# A nanobody against Polypteridae leptin

The target was leptin from Polypteridae: MKYSVNPLCFCSWVLLSVCHSIPVLDDKVKNDAKLLVQTTIIRIQKHTSELKVSPNIIISGLDVIPASPPLDGLRSVDETLDIFHLILSKLPMNNVDQILADLFNIQVIIKALARSINCELPEPRNTSNLQNFLQNNSMFHITIGNVALDRLQKYLHKLFINFHELGKC

The starting binder was a 118-residue nanobody: EVQLVESGGGLVQPGGSLRLSCAASDYISSFSSMGWYRQAPGKGREFVAAIHRNGRTTYADSVKGRFTISRDNSKNTVYLQMNSLRAEDTAVYYCAALRNGRTETLYWGQGTQVTVSS

Backbone model:
Amino acid sequence: MKYSVNPLCFCSWVLLSVCHSIPVLDDKVKNDAKLLVQTTIIRIQKHTSELKVSPNIIISGLDVIPASPPLDGLRSVDETLDIFHLILSKLPMNNVDQILADLFNIQVIIKALARSINCELPEPRNTSNLQNFLQNNSMFHITIGNVALDRLQKYLHKLFINFHELGKC
Amino acid sequence: EVQLVESGGGLVQPGGSLRLSCAASDYISSFSSMGWYRQAPGKGREFVAAIHRNGRTTYADSVKGRFTISRDNSKNTVYLQMNSLRAEDTAVYYCAALRNGRTETLYWGQGTQVTVSS
């Protein structure tokens, strides 16, 4: 053992971690994000399984809720999570606060990864069409919420699988 | 078949108040949401307000702070208190109720006229 057990030995391990901070922090950050994504998926699954609603619904305009959003890079991920966060925050649903917090925390990590590669994330976008849809269809909040949670779960699963390849803007 | 009967419409001066009632022929606790839409002449039907089974409410931006939706389960009735009325609030007001289940069914009332005129 070349390290002493004094503070210098522990500081050497800390300094080596700092010296590799970009690659080591990036790997640790990605692993922490994957765990959070998985936890979020499980929380969504518990929420939707308790509803047990079999909607036979035709609501025009459901395409404002992303069905197959792109996973092209950090920008597309941040944009997509922002849209889902808005949807779930505007619906008069119960028990989604932890899912909203999870989405925010995933976005914090996505933004940190974007900063590490000088990726400029989009400014606030025009969400008036989405907000008008949610307001006008608020009576259908159970159905819209279930559609949103199902689509979000599918997207998060895709994000979980592809997270380590998420290196471009 | 569920029937919804609106009442309480009428003529009122700008700045005045009206209270609309919607009596349901079934228990209002059986609906996932109840609410109000309105239709001005030559326009499509627009959302006004909703009250959901969990007690939360939703309002159109144009009526926030002026209109209040409420319900009385014992009377099977939903209310729309309309304060600070404006000419642009002139419309036929329709009660709507949504039942979620194996089939999602939207019920409409026949409408009550609200006219805001000096």
């Amino acid at each position: 053992m070349k390290y002493s057990v004094n503070p210098l030995c522990f500081c050497s391990w800390v300094l080596l971690s700092v010296c590799h901070s970009i690659p080591v922090l990036d790997d640790k950050v990605k692993n922490d994000a994957k765990l959070l994504v998985q936890t979020t998926i499980i929380r969504i699954q518990k929420h939707t399984s308790e509803l047990k609603v079999s909607p036979n619904i035709i609501i025009s305009g459901l395409d404002v809720i992303p069905a197959s959003p792109p996973l092209d890079g950090l920008r597309s991920v941040d944009e997509t999570l922002d849209i889902f966060h808005l949807i779930l925050s505007k619906l008069p649903m119960n028990n989604v606060d932890q899912i909203l917090a999870d989405l925010f925390n995933i976005q914090v990590i996505i933004k940190a990864l974007a900063r590490s590669i000088n990726c400029e994330l989009p400014e606030p976008r025009n969400t008036s069409n989405l907000q008008n849809f949610l307001q006008n269809n608020s009576m259908f909040h159970i159905t819209i919420g279930n559609v949103a949670l199902d689509r979000l779960q599918k997207y998060l699963h895709k994000l979980f699988i592809n997270f380590h390849e998420l290196g471009k803007c | 078949e569920v029937q919804l009967v609106e009442s309480g419409g009428g003529l009122v001066q700008p700045g005045g108040s009206l209270r609309l009632s919607c009596a349901a022929s079934d228990y209002i606790s059986s609906f996932s949401s109840m609410g109000w839409y309105r239709q001005a002449p030559g326009k499509g039907r627009e959302f006004v307000a909703a009250i959901h089974r969990n007690g939360r409410t939703t309002y159109a931006d144009s009526v926030k702070g002026r209109f209040t939706i409420s319900r009385d389960n014992s009377k099977n009735t939903v209310y729309l208190q309309m304060n600070s009325l404006r000419a642009e609030d002139t419309a036929v007001y329709y009660c709507a109720a949504l039942r979620n289940g194996r089939t999602e069914t939207l019920y409409w009332g026949q409408g009550t006229q609200v006219t805001v005129s000096s």

Numbering ran sequentially along each chain, without an antibody scheme. The site centred on leptin's Q135–T143 stretch, where a loop bearing M139 and F140 lay between helical segments. Binder S33, Y37, A96 and L98 surrounded M139, CDR2 met leptin's P92–N94 loop, and CDR3 reached leptin I57.

All structures were predicted, and every binding outcome was computed from them rather than measured.

## CDR1 and CDR3 around leptin M139

In trial 1, S33K in CDR1 with A96E and N100D in CDR3 greatly weakened predicted binding. Binder S33 and A96 had rested against leptin M139, while N100 had only grazed the target. The variant could not be placed reliably. Crowding a methionine with long, charged side chains was a plausible cause, though no swap was isolated.

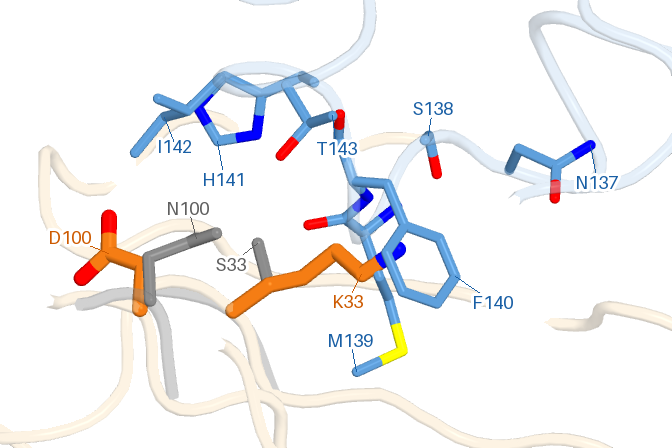
S33K and N100D laid onto the earlier pose near leptin N137–T143, with old side chains gray, new ones orange and target residues blue. Throughout, dashed lines are the polar contacts of just the one model drawn; the discussion ignores those that don't recur across predictions.

Trial 2, S33G alone, was a large step backward from the running best in modelled binding. The serine had touched leptin M139 and hydrogen-bonded to its backbone. No dependable pose emerged, but glycine's missing side chain and extra flexibility may both have mattered.

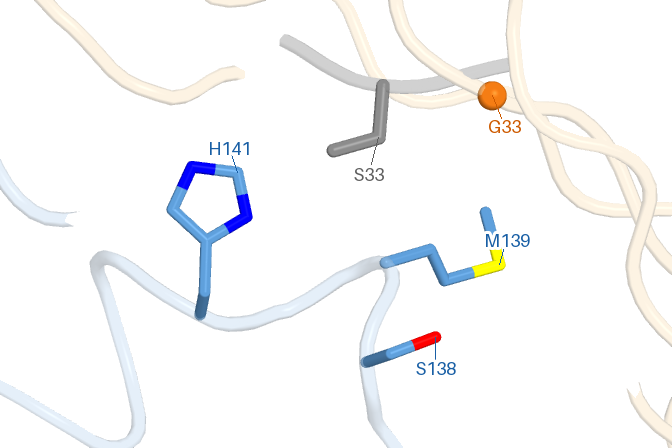
S33G beside leptin S138, M139 and H141.

With G35N in CDR1 and L98G in CDR3, the trial 3 complex was predicted to be looser than the running best's. Binder G35 had skimmed leptin M139, and L98 had covered M139 and F140. The new pose was uncertain, leaving lost hydrophobic cover and crowding at position 35 as possible explanations.

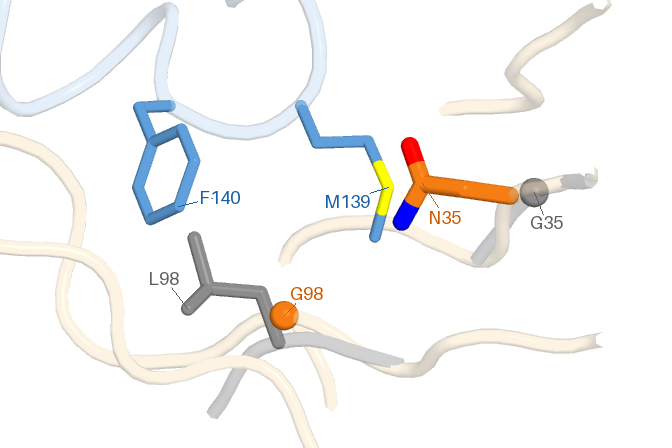
L98G and G35N laid onto the earlier pose near leptin M139 and F140.

## The surface spanning leptin P92 and M139

In trial 4, H52S in CDR2 sharply weakened predicted binding. The histidine had bridged leptin P92, S138 and H141. Serine was probably too short to span these separate stretches of chain, although there was no trustworthy pose to confirm it.

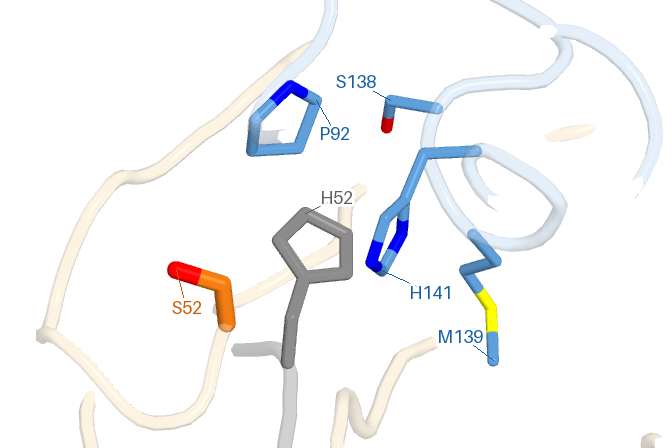
H52S beside leptin P92, S138, M139 and H141.

In computed binding, trial 5's S33A and L98M were neither a gain nor a loss. Alanine stayed against leptin M139 without the hydrogen bond, and methionine covered M139 and F140 as leucine had. Binder H52 lost contact with leptin P92 and H141 but, like binder T58, gained a hydrogen bond to leptin S138. Such exchanges may have balanced out, and the starting design remained the running best.

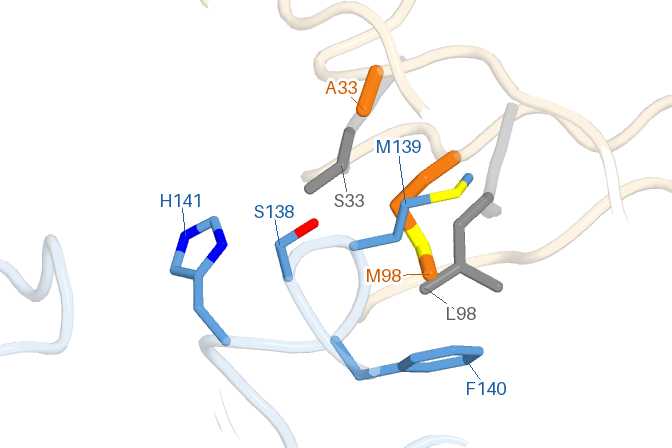
L98M and S33A near leptin S138–H141.

Trial 6 put R56V into CDR2, and the complex was predicted to be far looser than the running best's. Arginine had lain along leptin P92 and hydrogen-bonded to the M93 backbone. Short, branched valine presumably lacked that reach, but its placement was unresolved.

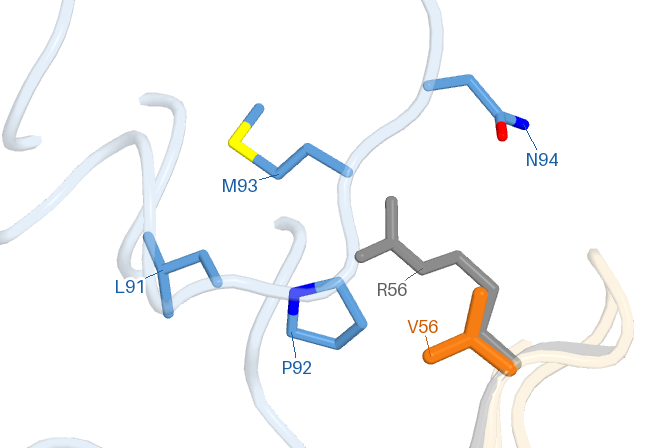
R56V beside leptin L91–N94.

In trial 7, R56K improved predicted binding and was carried forward. Lysine kept the contact with leptin P92 without the hydrogen bond to M93. Taken with valine, this suggested that a long, flexible, positive side chain mattered more than that bond. The contacts did not explain why lysine surpassed arginine.

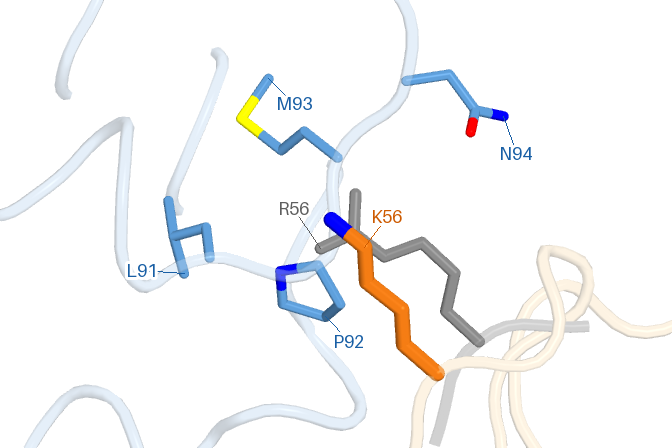
R56K beside leptin L91–N94.

## Along leptin's Q135–T143 stretch

Trial 8, S32T in CDR1 with R53T in CDR2, was an improvement over the running best in modelled binding. Binder S32 had only brushed leptin H141 and I142, whereas threonine settled against I142, plausibly through its extra methyl group. Position 53 made no lasting contact before or after. Both swaps were kept, and neither could be credited alone.

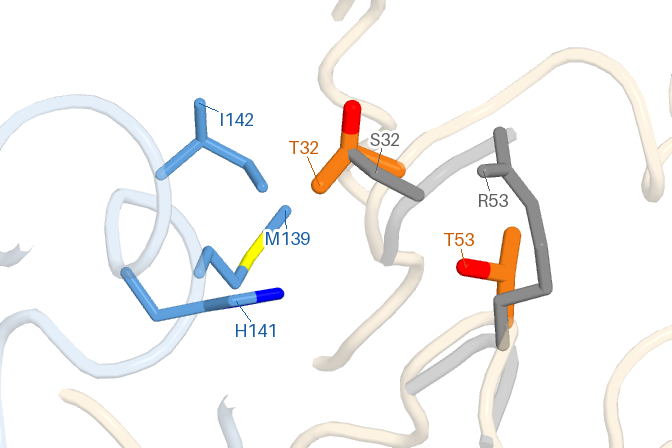
S32T and R53T with leptin M139, H141 and I142.

With G101D in CDR3, the trial 9 complex was expected to be about as tight as the running best's. Glycine had grazed leptin S54, while aspartate found no steady partner. Binder L106 gained contact with leptin M139 and F140, perhaps offsetting binder L98's lost contact with M139 and E104's lost hydrogen bond to leptin T143. The swap was dropped.

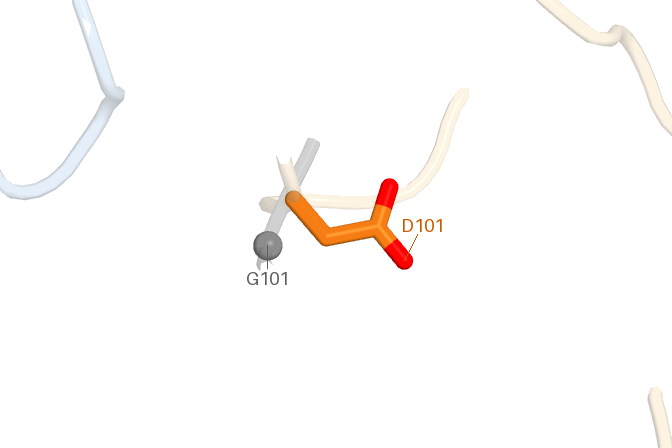
G101D, with the old binder laid onto the new pose and no leptin residue close enough to draw.

In trial 10, T32Y in CDR1 and T103I in CDR3 weakened predicted binding. Tyrosine still met leptin I142. Position 103, previously without a stable contact, now leaned on leptin F140, while binder E104 lost its contact there. Isoleucine may have displaced its neighbour, or tyrosine may have fitted less well.

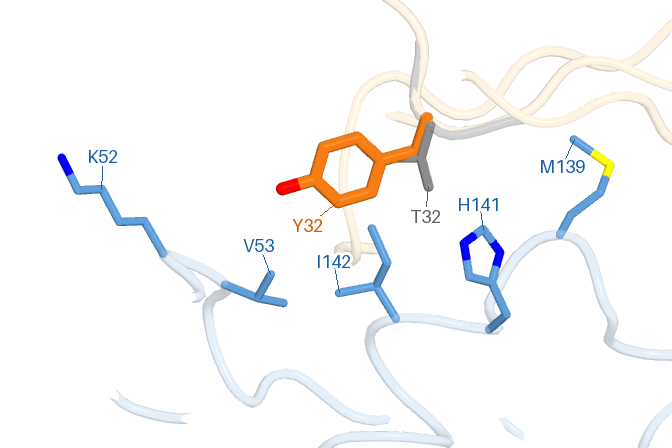
T32Y near leptin K52, V53, M139, H141 and I142.

Trial 11, M34T in CDR1, brought neither gain nor loss in computed binding and was not kept. Both side chains only skimmed leptin M139, suggesting little direct role. Binder L106 again picked up contacts with leptin M139 and F140, without evident benefit.

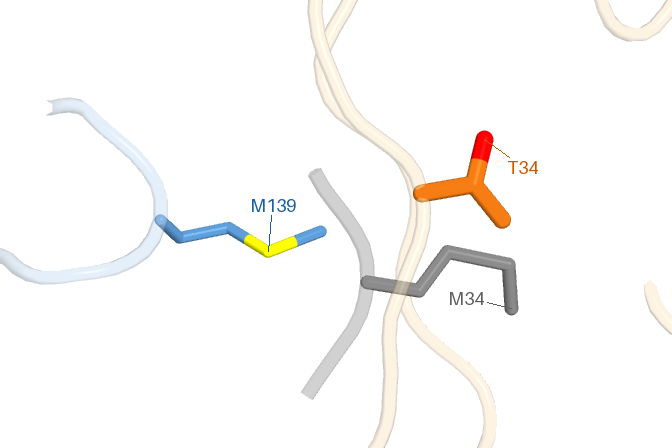
M34T near leptin M139.

The trial 12 complex, bearing G35I in CDR1, was predicted to be much looser than the running best's. Glycine had scarcely met leptin M139. Isoleucine reached F140, but the binder sat in a different pose. As with the earlier asparagine variant, a side chain here may have taken up room that leptin needed.

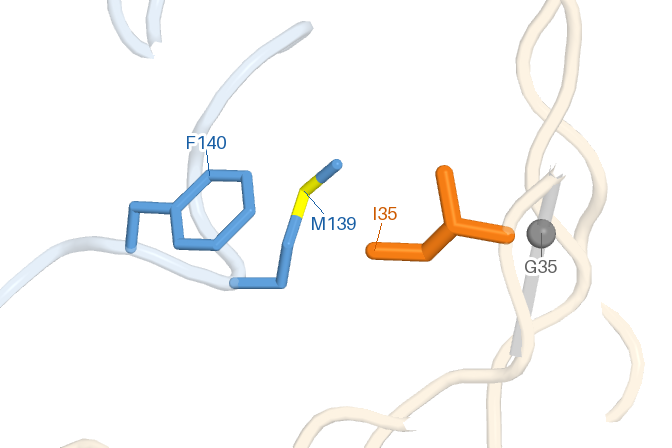
G35I near leptin M139 and F140, with the old binder laid onto the new pose.

In trial 13, T58I and Y59L in CDR2 with L106I in CDR3 greatly weakened predicted binding. Position 58 went from brushing leptin P92 and S138 to resting against them. Position 59 gained a faint contact with leptin Q135, and position 106 shifted its light touch from leptin M139 to F140. These contacts did not account for so large a loss.

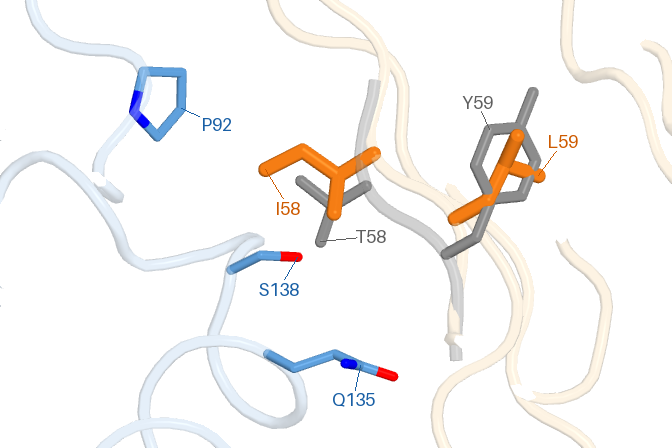
T58I and Y59L near leptin P92, Q135 and S138.

## The CDR3 side of the interface

In modelled binding, trial 14's E104Q was level with the running best. Glutamate had contacted leptin F140 and hydrogen-bonded to T143, while glutamine lay against leptin I57 and F140 without that bond. The negative charge therefore seemed dispensable, though E104 stayed.

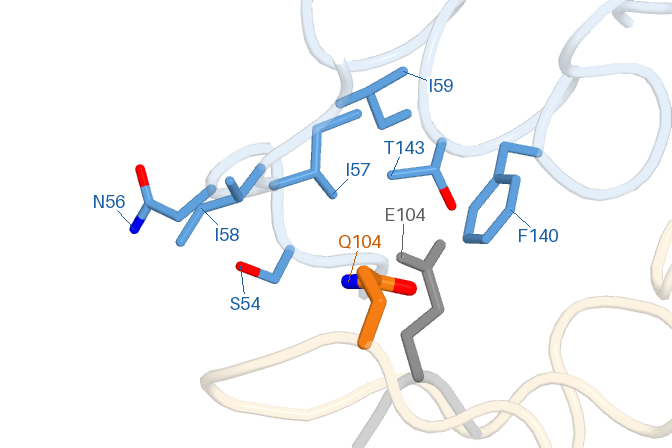
E104Q near leptin I57, F140 and T143.

Trial 15 combined L98V, N100F and R102G in CDR3, and the complex was predicted to be tighter than the running best's. Valine preserved the contacts with leptin M139 and F140. Where asparagine had grazed leptin S54 and T143, phenylalanine lay against leptin L51, V53 and I142, a nonpolar patch suited to an aromatic ring. Binder R102 had lacked a steady partner, but glycine formed a backbone-to-backbone hydrogen bond with leptin S54.

Elsewhere, binder K64 gained a hydrogen bond to leptin Q135, and binder S33 lost its bond to leptin M139. Covering the patch and freeing the loop to bend may both have helped. All three swaps were carried forward, their separate effects unknown.

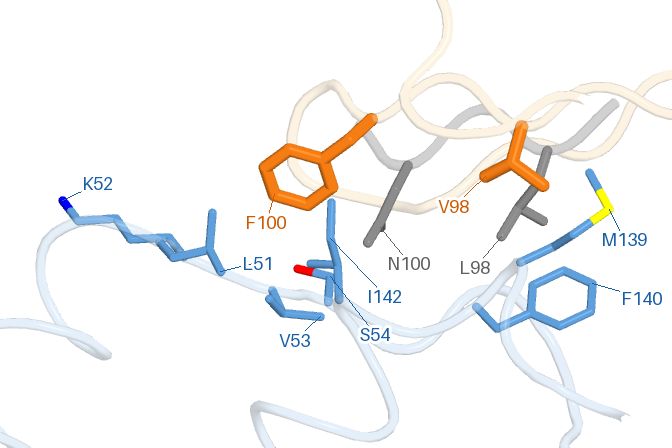
N100F and L98V near leptin L51–S54, M139, F140 and I142.

In trial 16, N54G in CDR2 with F100G and L106W in CDR3 severely weakened predicted binding. Binder N54's hydrogen bonds to leptin N94 and the P92 backbone vanished, as did F100's hydrophobic contacts. Tryptophan kept position 106's contact with leptin F140 and added M139, while binder D61 and K64 lost their bonds to leptin Q135. The combined losses probably outweighed any added packing.

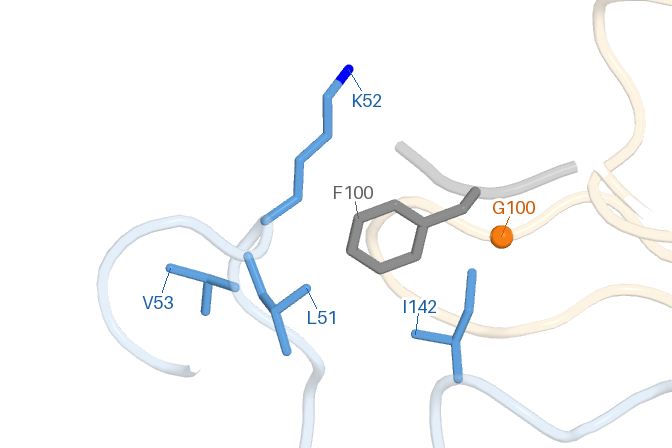
F100G near leptin L51, K52, V53 and I142.

## The whole interface

The best design came from trial 15 and carried S32T, R53T, R56K, L98V, N100F and R102G. Its interface was modelled with confidence, and its predicted binding was far better than the start's.

Its sequence was: EVQLVESGGGLVQPGGSLRLSCAASDYISSFTSMGWYRQAPGKGREFVAAIHTNGKTTYADSVKGRFTISRDNSKNTVYLQMNSLRAEDTAVYYCAAVRFGGTETLYWGQGTQVTVSS

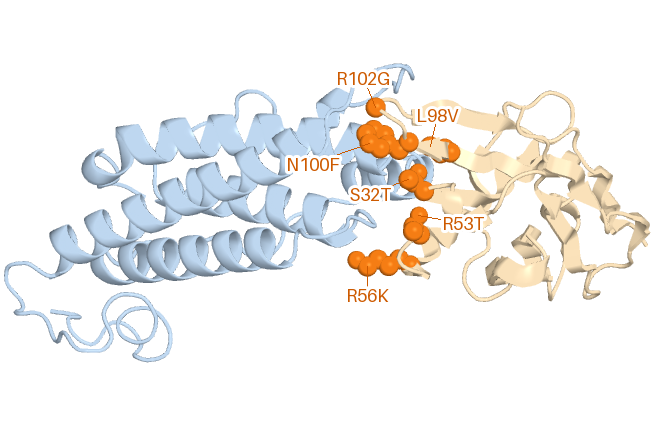
The final complex, with leptin pale blue, the binder pale orange and side chains that differ from the start as orange spheres.

The predictions favored a close-fitting, uncharged surround for leptin M139 and F140: small residues at binder 33 and 96, glycine at 35, aromatic Y37, and leucine, methionine or valine at 98. Beside it, the preferred design set binder T32 against leptin I142, F100 on the L51, V53 and I142 patch, and G102 against leptin S54, although each arrived with other swaps.

Along leptin's P92–N94 loop, the models favored binder H52, a hydrogen-bonding N54 and a long, positive side chain at 56, preferably lysine. Binder D61 and K64 supplied polar partners for leptin Q135, and positions 34, 101 and 104 tolerated the swaps tried.

The predictions argued against glycine at binder 33, bulk at 35 and short side chains at 52 or 56. On the less specific evidence of combined swaps, they also disfavored charges around leptin M139, glycine at binder 98 or 100, T32Y with T103I, and T58I with Y59L and L106I.